# Nanobody designs against a TetR/AcrR family regulator

The target is a TetR/AcrR family transcriptional regulator from Actinomycetota, or possibly one domain of it. The binding site is a mostly helical surface where hydrophobic and charged side chains mix, with some loop residues alongside. The binder is a nanobody (VHH) of 119 residues, numbered sequentially rather than by an antibody scheme.

Target sequence: MPQWTKRPVEDLTPRQRAAYEQRVEAIAVAAEQLMRERGAGVTMADVAQAAGIGMSSVYRTFASKDELLAELARRRVGRWAEIWREAQQREDPRAALVDAIWAFVGMDRGEQELADAVRAWVLANRDDFLEVARLGETVVERARDAGLRSDVNHDDVIRASELMAALHRSGAPDAWRRVLTIYVDGLFTPGAEPLPNVE

Starting binder: QVKLQESGGGLVQPGGSLRLSCASSVPISLFNYVGWYRQAPGKQRELVAGIRTDGQKDYADSVKGRFTISRDDAKNTVFLQMNSLTTEDTAVYYCNAEYSFLGLRIDYWGQGTQVTVSS

Computed backbone of the complex, before any changes:
Amino acid sequence: MPQWTKRPVEDLTPRQRAAYEQRVEAIAVAAEQLMRERGAGVTMADVAQAAGIGMSSVYRTFASKDELLAELARRRVGRWAEIWREAQQREDPRAALVDAIWAFVGMDRGEQELADAVRAWVLANRDDFLEVARLGETVVERARDAGLRSDVNHDDVIRASELMAALHRSGAPDAWRRVLTIYVDGLFTPGAEPLPNVE
Amino acid sequence: QVKLQESGGGLVQPGGSLRLSCASSVPISLFNYVGWYRQAPGKQRELVAGIRTDGQKDYADSVKGRFTISRDDAKNTVFLQMNSLTTEDTAVYYCNAEYSFLGLRIDYWGQGTQVTVSS
Repeated sequence: MPQWTKRPVEDLTPRQRAAYEQRVEAIAVAAEQLMRERGAGVTMADVAQAAGIGMSSVYRTFASKDELLAELARRRVGRWAEIWREAQQREDPRAALVDAIWAFVGMDRGEQELADAVRAWVLANRDDFLEVARLGETVVERARDAGLRSDVNHDDVIRASELMAALHRSGAPDAWRRVLTIYVDGLFTPGAEPLPNVE
Repeated sequence: QVKLQESGGGLVQPGGSLRLSCASSVPISLFNYVGWYRQAPGKQRELVAGIRTDGQKDYADSVKGRFTISRDDAKNTVFLQMNSLTTEDTAVYYCNAEYSFLGLRIDYWGQGTQVTVSS
């Protein structure tokens, strides 16, 4: 099972596992909401208050902020996989890719701590993450038959979220839709010069 | 679970030829760049040849005109054709596949295959 879909709870009874998973979910949802609203600076105390859970219970679930961030990273990678699976079900290959791009951008609000945690999670779970990349490549390959530039890969598609997050942080949140539209149109530009390589 | 398996190395006379293969357990189209590196005893590992997703190729100056890199996506394999070999080409040759995500560079390495050029 890919790491973004499975957790190691082998020592727990079914009842204990259900309670643990409910606690993880409550804490993660609260943390995600706070980070979306504030970006950085969310503390374990803030999360406990937002989740309505005592600090001792939060720390029994996540021994540190780093452990909480790792769980949030796992959840974000899981949502990427779901976005790609949903895109695979779309009839129109261009619309499928475009909708995936908008969904990726919609998730990211420039949470630097979470971005760092995602990078750490990817490094620790390289093979599992490559399955997410394979899902994306399926969508990208279909789009190539519908006019997507042959030199665009799934990383180029996801990179739009980093660009839009930077624009959001700069205080120009409405401009990101304009820039994203131009970016998407560029992905489907016929006869364009080959893309430069990045080192 | 990603595995790169090199093959085709061995002992060859100066002026001879060898063809190295790097077979991937996953589609090579996922990688931004697949390259052959080599390391001679007492030297640093160096890029010999690389191939990008778009088919653009790079060669070290020391092998340009003698070596050819190619890929066969249907076989998930990258090849290095080595002609006009000299003793300076003696090294362990490694396959490297690079995958990029959100500014991270993630490398996968094969175990290496020995190429020995001697008279």

All structures here are computer models, and every effect on binding is predicted from them rather than measured.

The starting binder is the first lead. Its CDR3 residues Y99, F101, L102, L104 and I106 lie against a stretch of the target that includes W80, V122, F129 and I158. CDR1 sits by target R134 and E137, and CDR2 reaches target N197.

## Design 1: S100E/L104M/R105Y

The binder bearing S100E/L104M/R105Y is predicted to underperform the current lead by far. In the lead's CDR3, L104 packs against target R119, V122 and L123, S100 grazes target D155, and R105 has no steady partner. A glutamate near D155 might be repelled, but the variant has no reliable pose in which to check this.

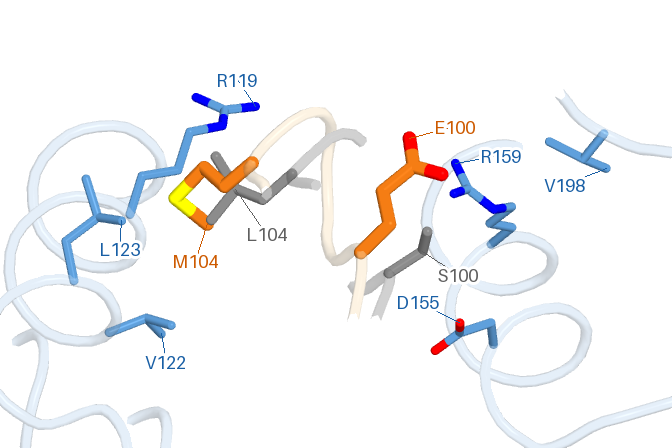
Binder mutations L104M and S100E, with old side chains gray, new ones orange, and target residues including R119, V122, L123 and D155 blue. Throughout, dashed lines are the polar contacts of just the one model drawn; a bond that most other predictions lack is treated as absent in the text.

## Design 2: L30I/F101N/L102E

Engineered into the current lead, L30I/F101N/L102E greatly loosens predicted binding. No dependable pose emerges. In the lead, CDR1's L30 rests on target A133, R134 and E137, while binder F101 and L102 share target W80 and I158. Putting polar groups on that hydrophobic surface is a plausible cause.

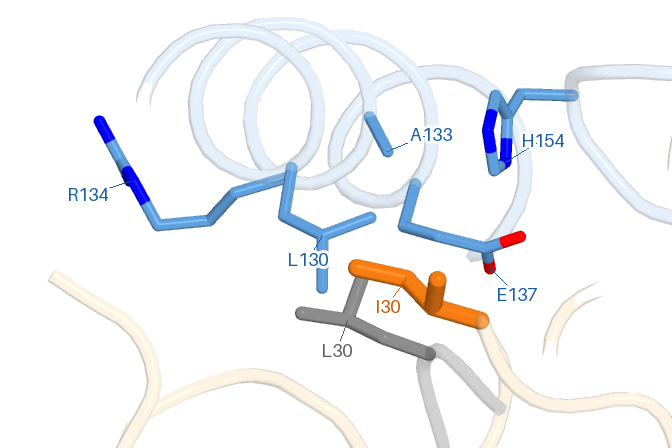
L30I with target L130, A133, R134 and E137.

## Design 3: L102K

The L102K variant is predicted to be neither stronger nor weaker than the current lead. Lysine gives up leucine's packing on target W80 and I158 and its backbone hydrogen bond to target R119, but forms a salt bridge with target E162. The exchange appears to break even, and leucine stays.

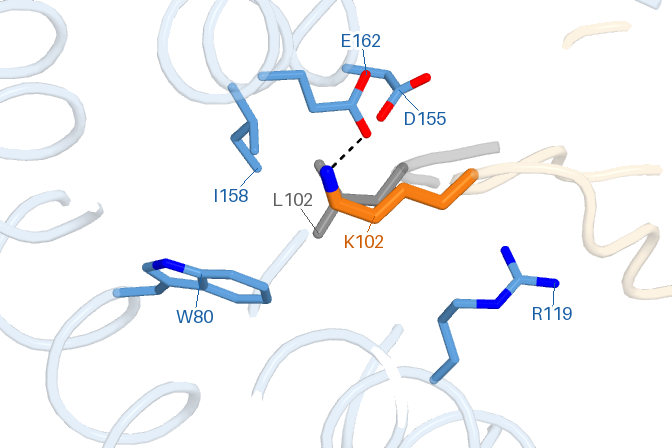
L102K with target W80, R119, I158 and E162.

## Design 4: L102Y

Computed against the current lead, L102Y comes out about flat for binding. Tyrosine leaves target W80, I158 and E162 to pack on A115 and R119, and its backbone hydrogen bonds to target D155 as well as R119. The position evidently accommodates more than one arrangement. The lead is unchanged.

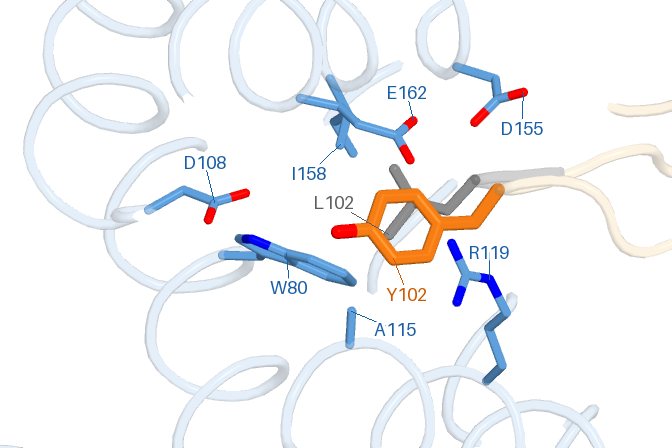
L102Y with target W80, A115, R119 and D155.

## Design 5: R52S/F101N/L104E

Carrying R52S/F101N/L104E, the binder is expected to be far weaker than the current lead. The model cannot place it with confidence. CDR2's R52 only brushes target N197, whereas binder F101 packs on target W80, V122, F129 and I158, and binder L104 on target R119, V122 and L123. Losing both hydrophobic side chains is the likelier explanation.

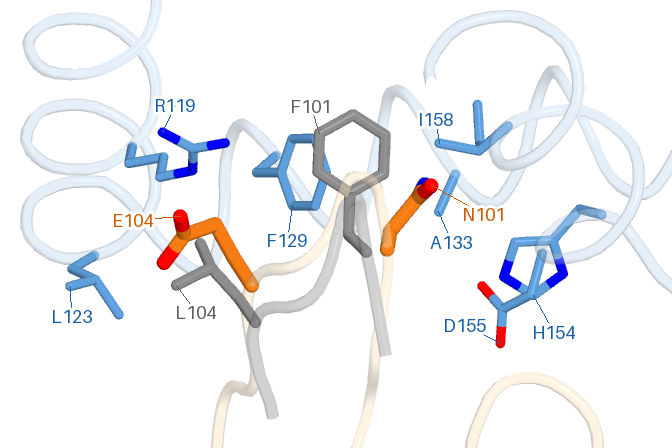
F101N and L104E with target R119, L123, F129 and I158.

## Design 6: R52L/Y108S

For the R52L/Y108S variant, predicted binding strength shrinks sharply. Again there is no trustworthy pose. Binder R52 makes only glancing contact with target N197, as does CDR3's Y108 with target R126, D127 and L130, so the contacts do not explain a loss this large.

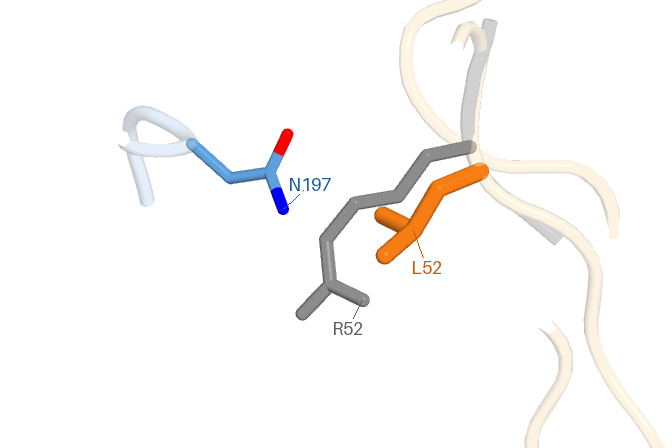
R52L with target N197.

## Design 7: R52T/L102E/R105P

The binder bearing R52T/L102E/R105P falls far behind the current lead in the prediction. It finds no settled pose. Binder R52 and R105 have little contact to lose, but proline could distort CDR3, and glutamate replaces a leucine that lies against the target's acidic E162.

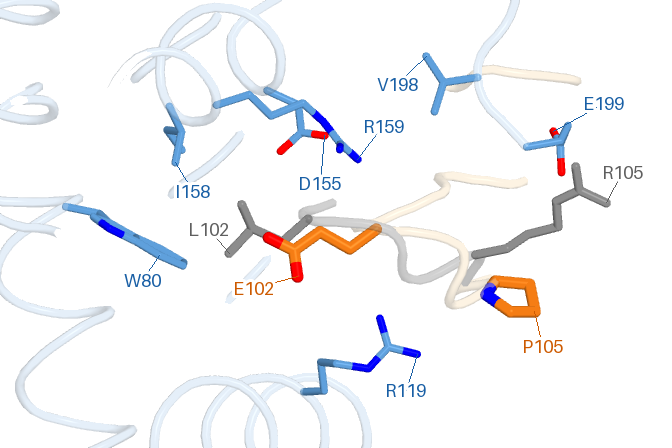
L102E and R105P with target W80, R119, I158 and E199.

## Design 8: N32H/D54G

Engineered into the current lead, N32H/D54G tightens predicted binding. In CDR1, histidine grazes target N153 just as asparagine did. In CDR2, D54 had no steady partner, while G54 lightly touches target S150 and D151 and neighboring T53 now packs on D151. Binder R105 also gains a hydrogen bond to the backbone of target E199.

Removing an acidic side chain may let CDR2 approach the acidic D151, though neither mutation is tested alone. This design becomes the lead.

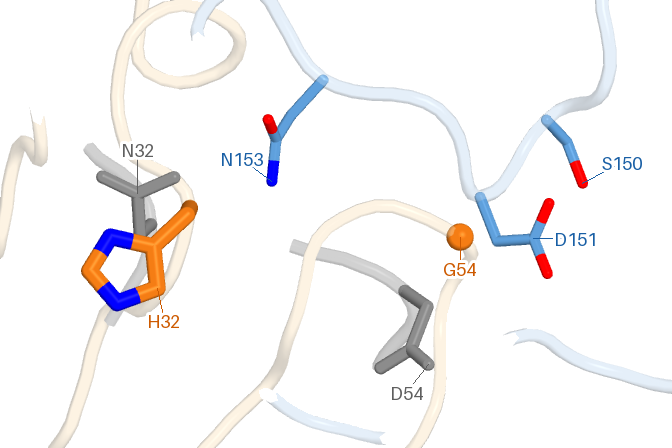
D54G and N32H with target S150, D151 and N153.

## Design 9: F101W/R105T/I106L

The F101W/R105T/I106L variant, built from the current lead, is predicted to be the stronger binder. Tryptophan keeps phenylalanine's contacts with target W80, F129 and I158 but not V122. Binder residue 106 shifts from target R126 onto V122 and F129, and T105 gives up the hydrogen bond to target E199. Binder H32 and S100 now pack on target N153 and D155, respectively.

A larger ring and a repositioned aliphatic side chain may cover the hydrophobic surface better together. All three mutations carry forward.

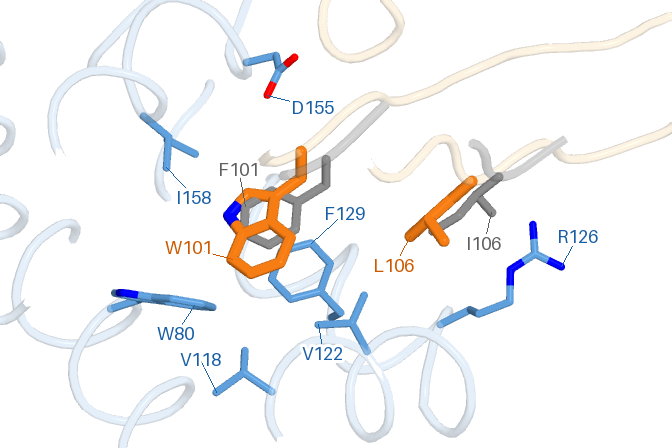
F101W and I106L with target W80, V122, R126, F129 and I158.

## Design 10: R52P/L102I/L106M

Computed against the current lead, R52P/L102I/L106M is strongly negative for binding. Proline still touches target N197 but loses the salt bridge that binder R52 makes with target E199 in this lead. I102 keeps target E162, losing I158 and the backbone hydrogen bonds to R119 and D155. M106 retains target V122 and F129 and adds R126. Proline and the β-branched isoleucine may each strain their loops.

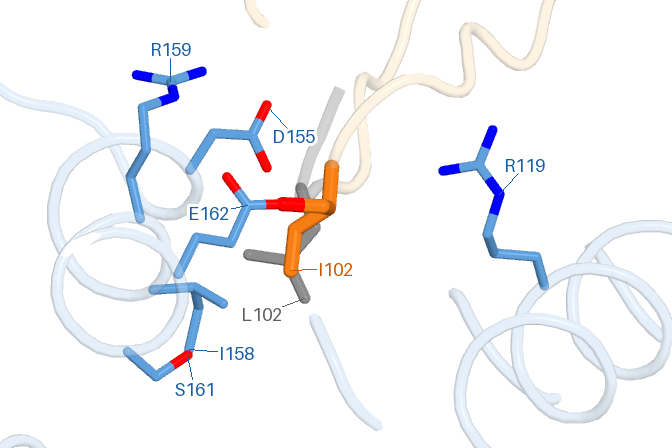
L102I with target R119, D155, I158 and E162.

## Design 11: L102D

Carrying L102D, the binder is probably weaker than the current lead, according to the model. Aspartate forms a salt bridge with target R119, but loses leucine's packing and backbone hydrogen bonds and sits close to target E162. Since lysine was tolerated here in the starting binder, the trouble seems to be negative charge rather than charge as such.

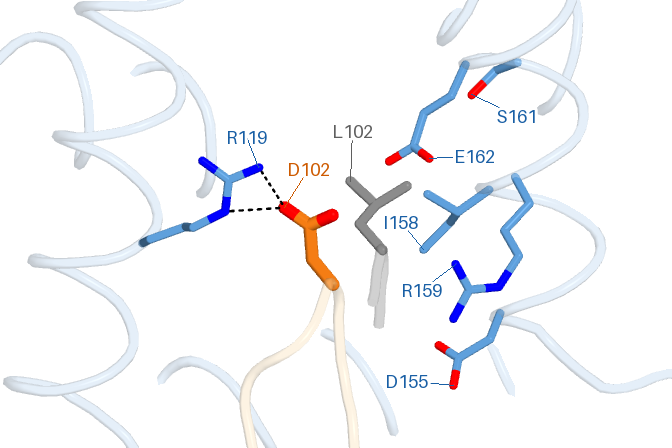
L102D with target R119, D155, I158 and E162.

## Design 12: V26E

For the V26E variant, predicted binding strength grows. In CDR1, valine packed against target R134, and glutamate instead forms a salt bridge with it. Binder P27 loses its contact with R134, while binder W101 gains target F104 and H154. Pairing the arginine's charge probably suits this spot better than nonpolar contact does. V26E joins the lead.

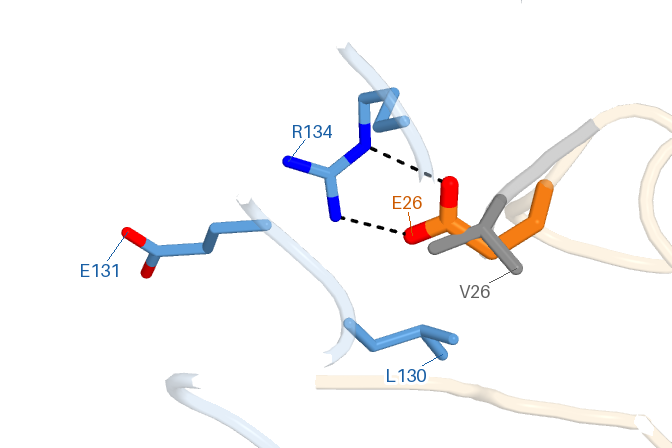
V26E with target L130, E131 and R134.

## Design 13: E26Y/S29A/W101Y

The binder bearing E26Y/S29A/W101Y is predicted to do far worse than the current lead. Y26 packs on target L130, E131 and R134 and hydrogen bonds to E131, but the salt bridge is gone. A29 lacks the hydroxyl that bonded to target E137. Y101 touches target V118 and V122 while losing W84, F104 and H154, and binder Y99 loses its hydrogen bond to H154. The cost may be spread across CDR1 and CDR3.

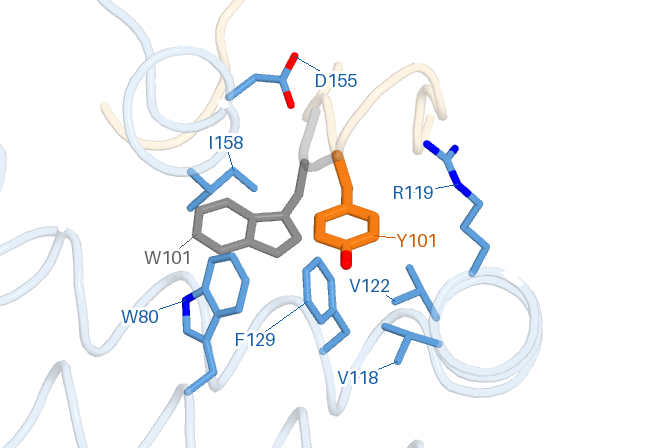
W101Y with target W80, V118, V122, F129 and I158.

## Design 14: R52N/Y108G

Engineered into the current lead, R52N/Y108G markedly loosens modelled binding. N52 keeps the contact with target N197 and adds a hydrogen bond, though binder Q56 loses its own bond to that residue. G108 forfeits tyrosine's packing on target L130 and may also make the base of CDR3 too flexible.

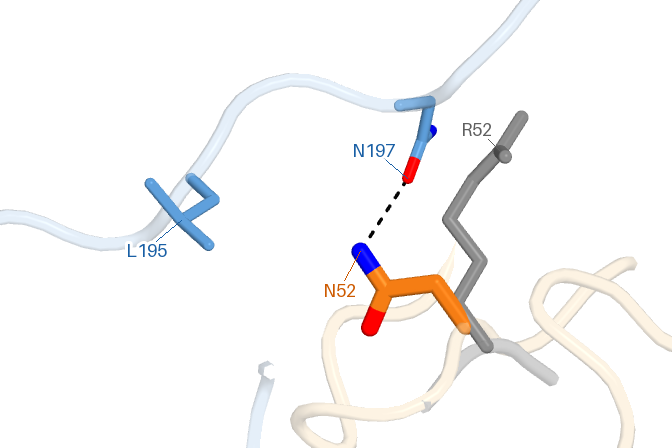
R52N with target L195 and N197.

## Design 15: G54R/S100Y

The G54R/S100Y variant is predicted to be much weaker than the current lead. In the lead, binder G54 makes a backbone-to-backbone hydrogen bond with target S150, whereas arginine only skims target D151. Y100 makes less contact with target D155 than serine did, and binder S29, H32 and R52 also lose contacts. Bulk at these close approaches may displace the binder.

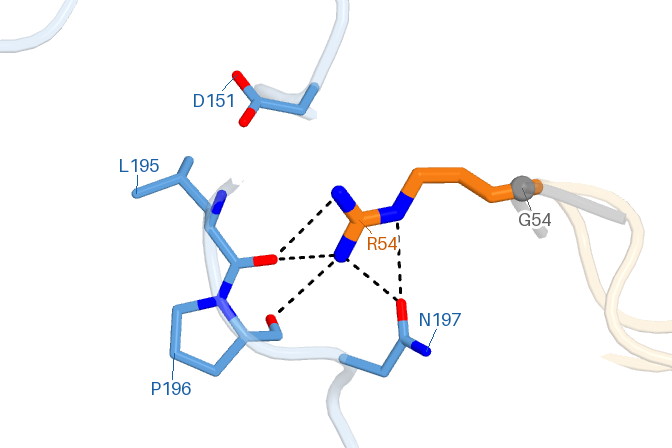
G54R, with the old binder laid onto the new pose, beside target D151, L195, P196 and N197.

## Design 16: T53N/S100I/L104T

Computed against the current lead, T53N/S100I/L104T is heavily unfavorable for binding. N53 loses threonine's packing on target D151, and I100 only grazes target D155. The shorter T104 keeps target L123 but no longer reaches R119 or V122. All three positions lose contact, so none can be singled out.

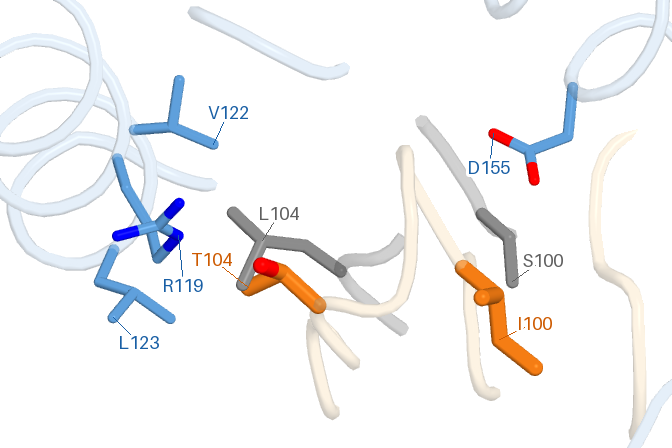
L104T and S100I with target R119, V122, L123 and D155.

## Design 17: G54D/L102E

Carrying G54D/L102E, the binder is expected to be far weaker than the current lead. Restoring aspartate in CDR2 removes the backbone bond to target S150. E102 loses leucine's packing and backbone bonds and brings a like charge near target E162. Both effects echo designs 8 and 11.

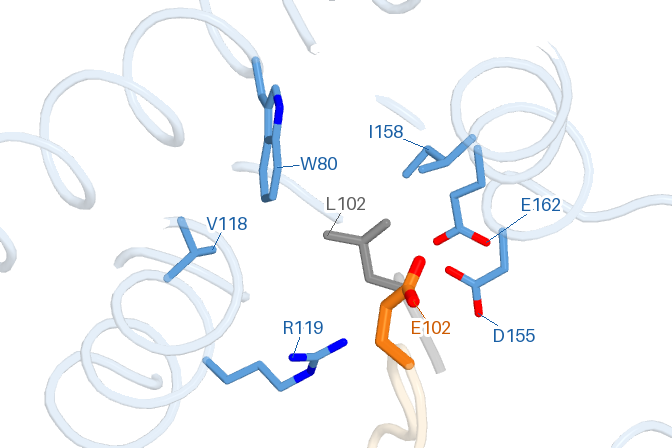
L102E with target W80, R119, I158 and E162.

## Design 18: D107E

For the D107E variant, predicted binding strength persists at about the current lead's level. This CDR3 residue hydrogen bonds to target R126 through its backbone in both versions, which probably explains why a longer side chain matters little. Binder L106 loses contact with target F129, and D107 stays.

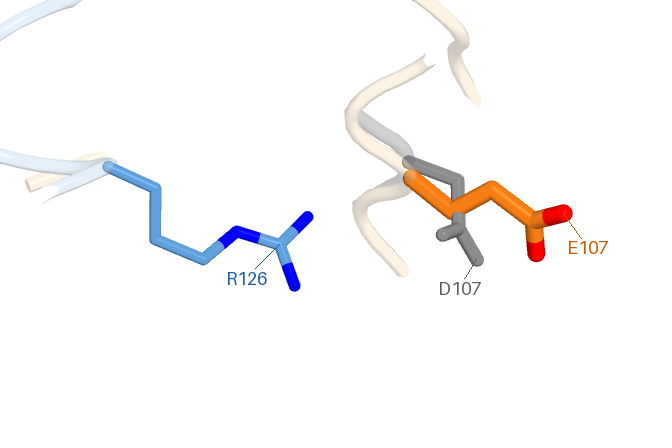
D107E with target R126.

## What the predictions favor

The best binder is design 12, which carries V26E/N32H/D54G/F101W/R105T/I106L. It has a confidently modelled interface and is predicted to bind far better than the starting nanobody.

Final binder: QVKLQESGGGLVQPGGSLRLSCASSEPISLFHYVGWYRQAPGKQRELVAGIRTGGQKDYADSVKGRFTISRDDAKNTVFLQMNSLTTEDTAVYYCNAEYSWLGLTLDYWGQGTQVTVSS

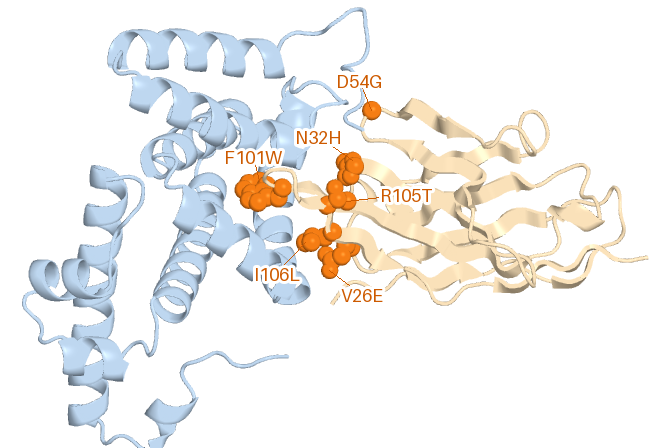
The final complex, with the target pale blue, the binder pale orange, and side chains that differ from the start as orange spheres.

The predictions favor a hydrophobic CDR3 at the center of the interface. The best design places a large aromatic residue, W101, against target W80, W84, F104, F129, H154 and I158. Binder L104 and L106 cover target V122 and its neighbors, while binder Y99 packs alongside and hydrogen bonds to target H154. Binder position 102 accepts leucine and, in the starting background, lysine or tyrosine.

Around this core, the models favor an acid at binder position 26 to pair with target R134, the clearest gain from a single mutation. The best design also keeps binder S29 for target E137, G54 for a close backbone approach to target S150, and a small S100 beside target D155.

The predictions argue against an acid at binder position 102, next to target E162. They also disfavor small polar or acidic replacements at binder positions 101 and 104, bulk at 54 and 100, and loss of R52 or Y108, although those warnings come only from mutations made in combination.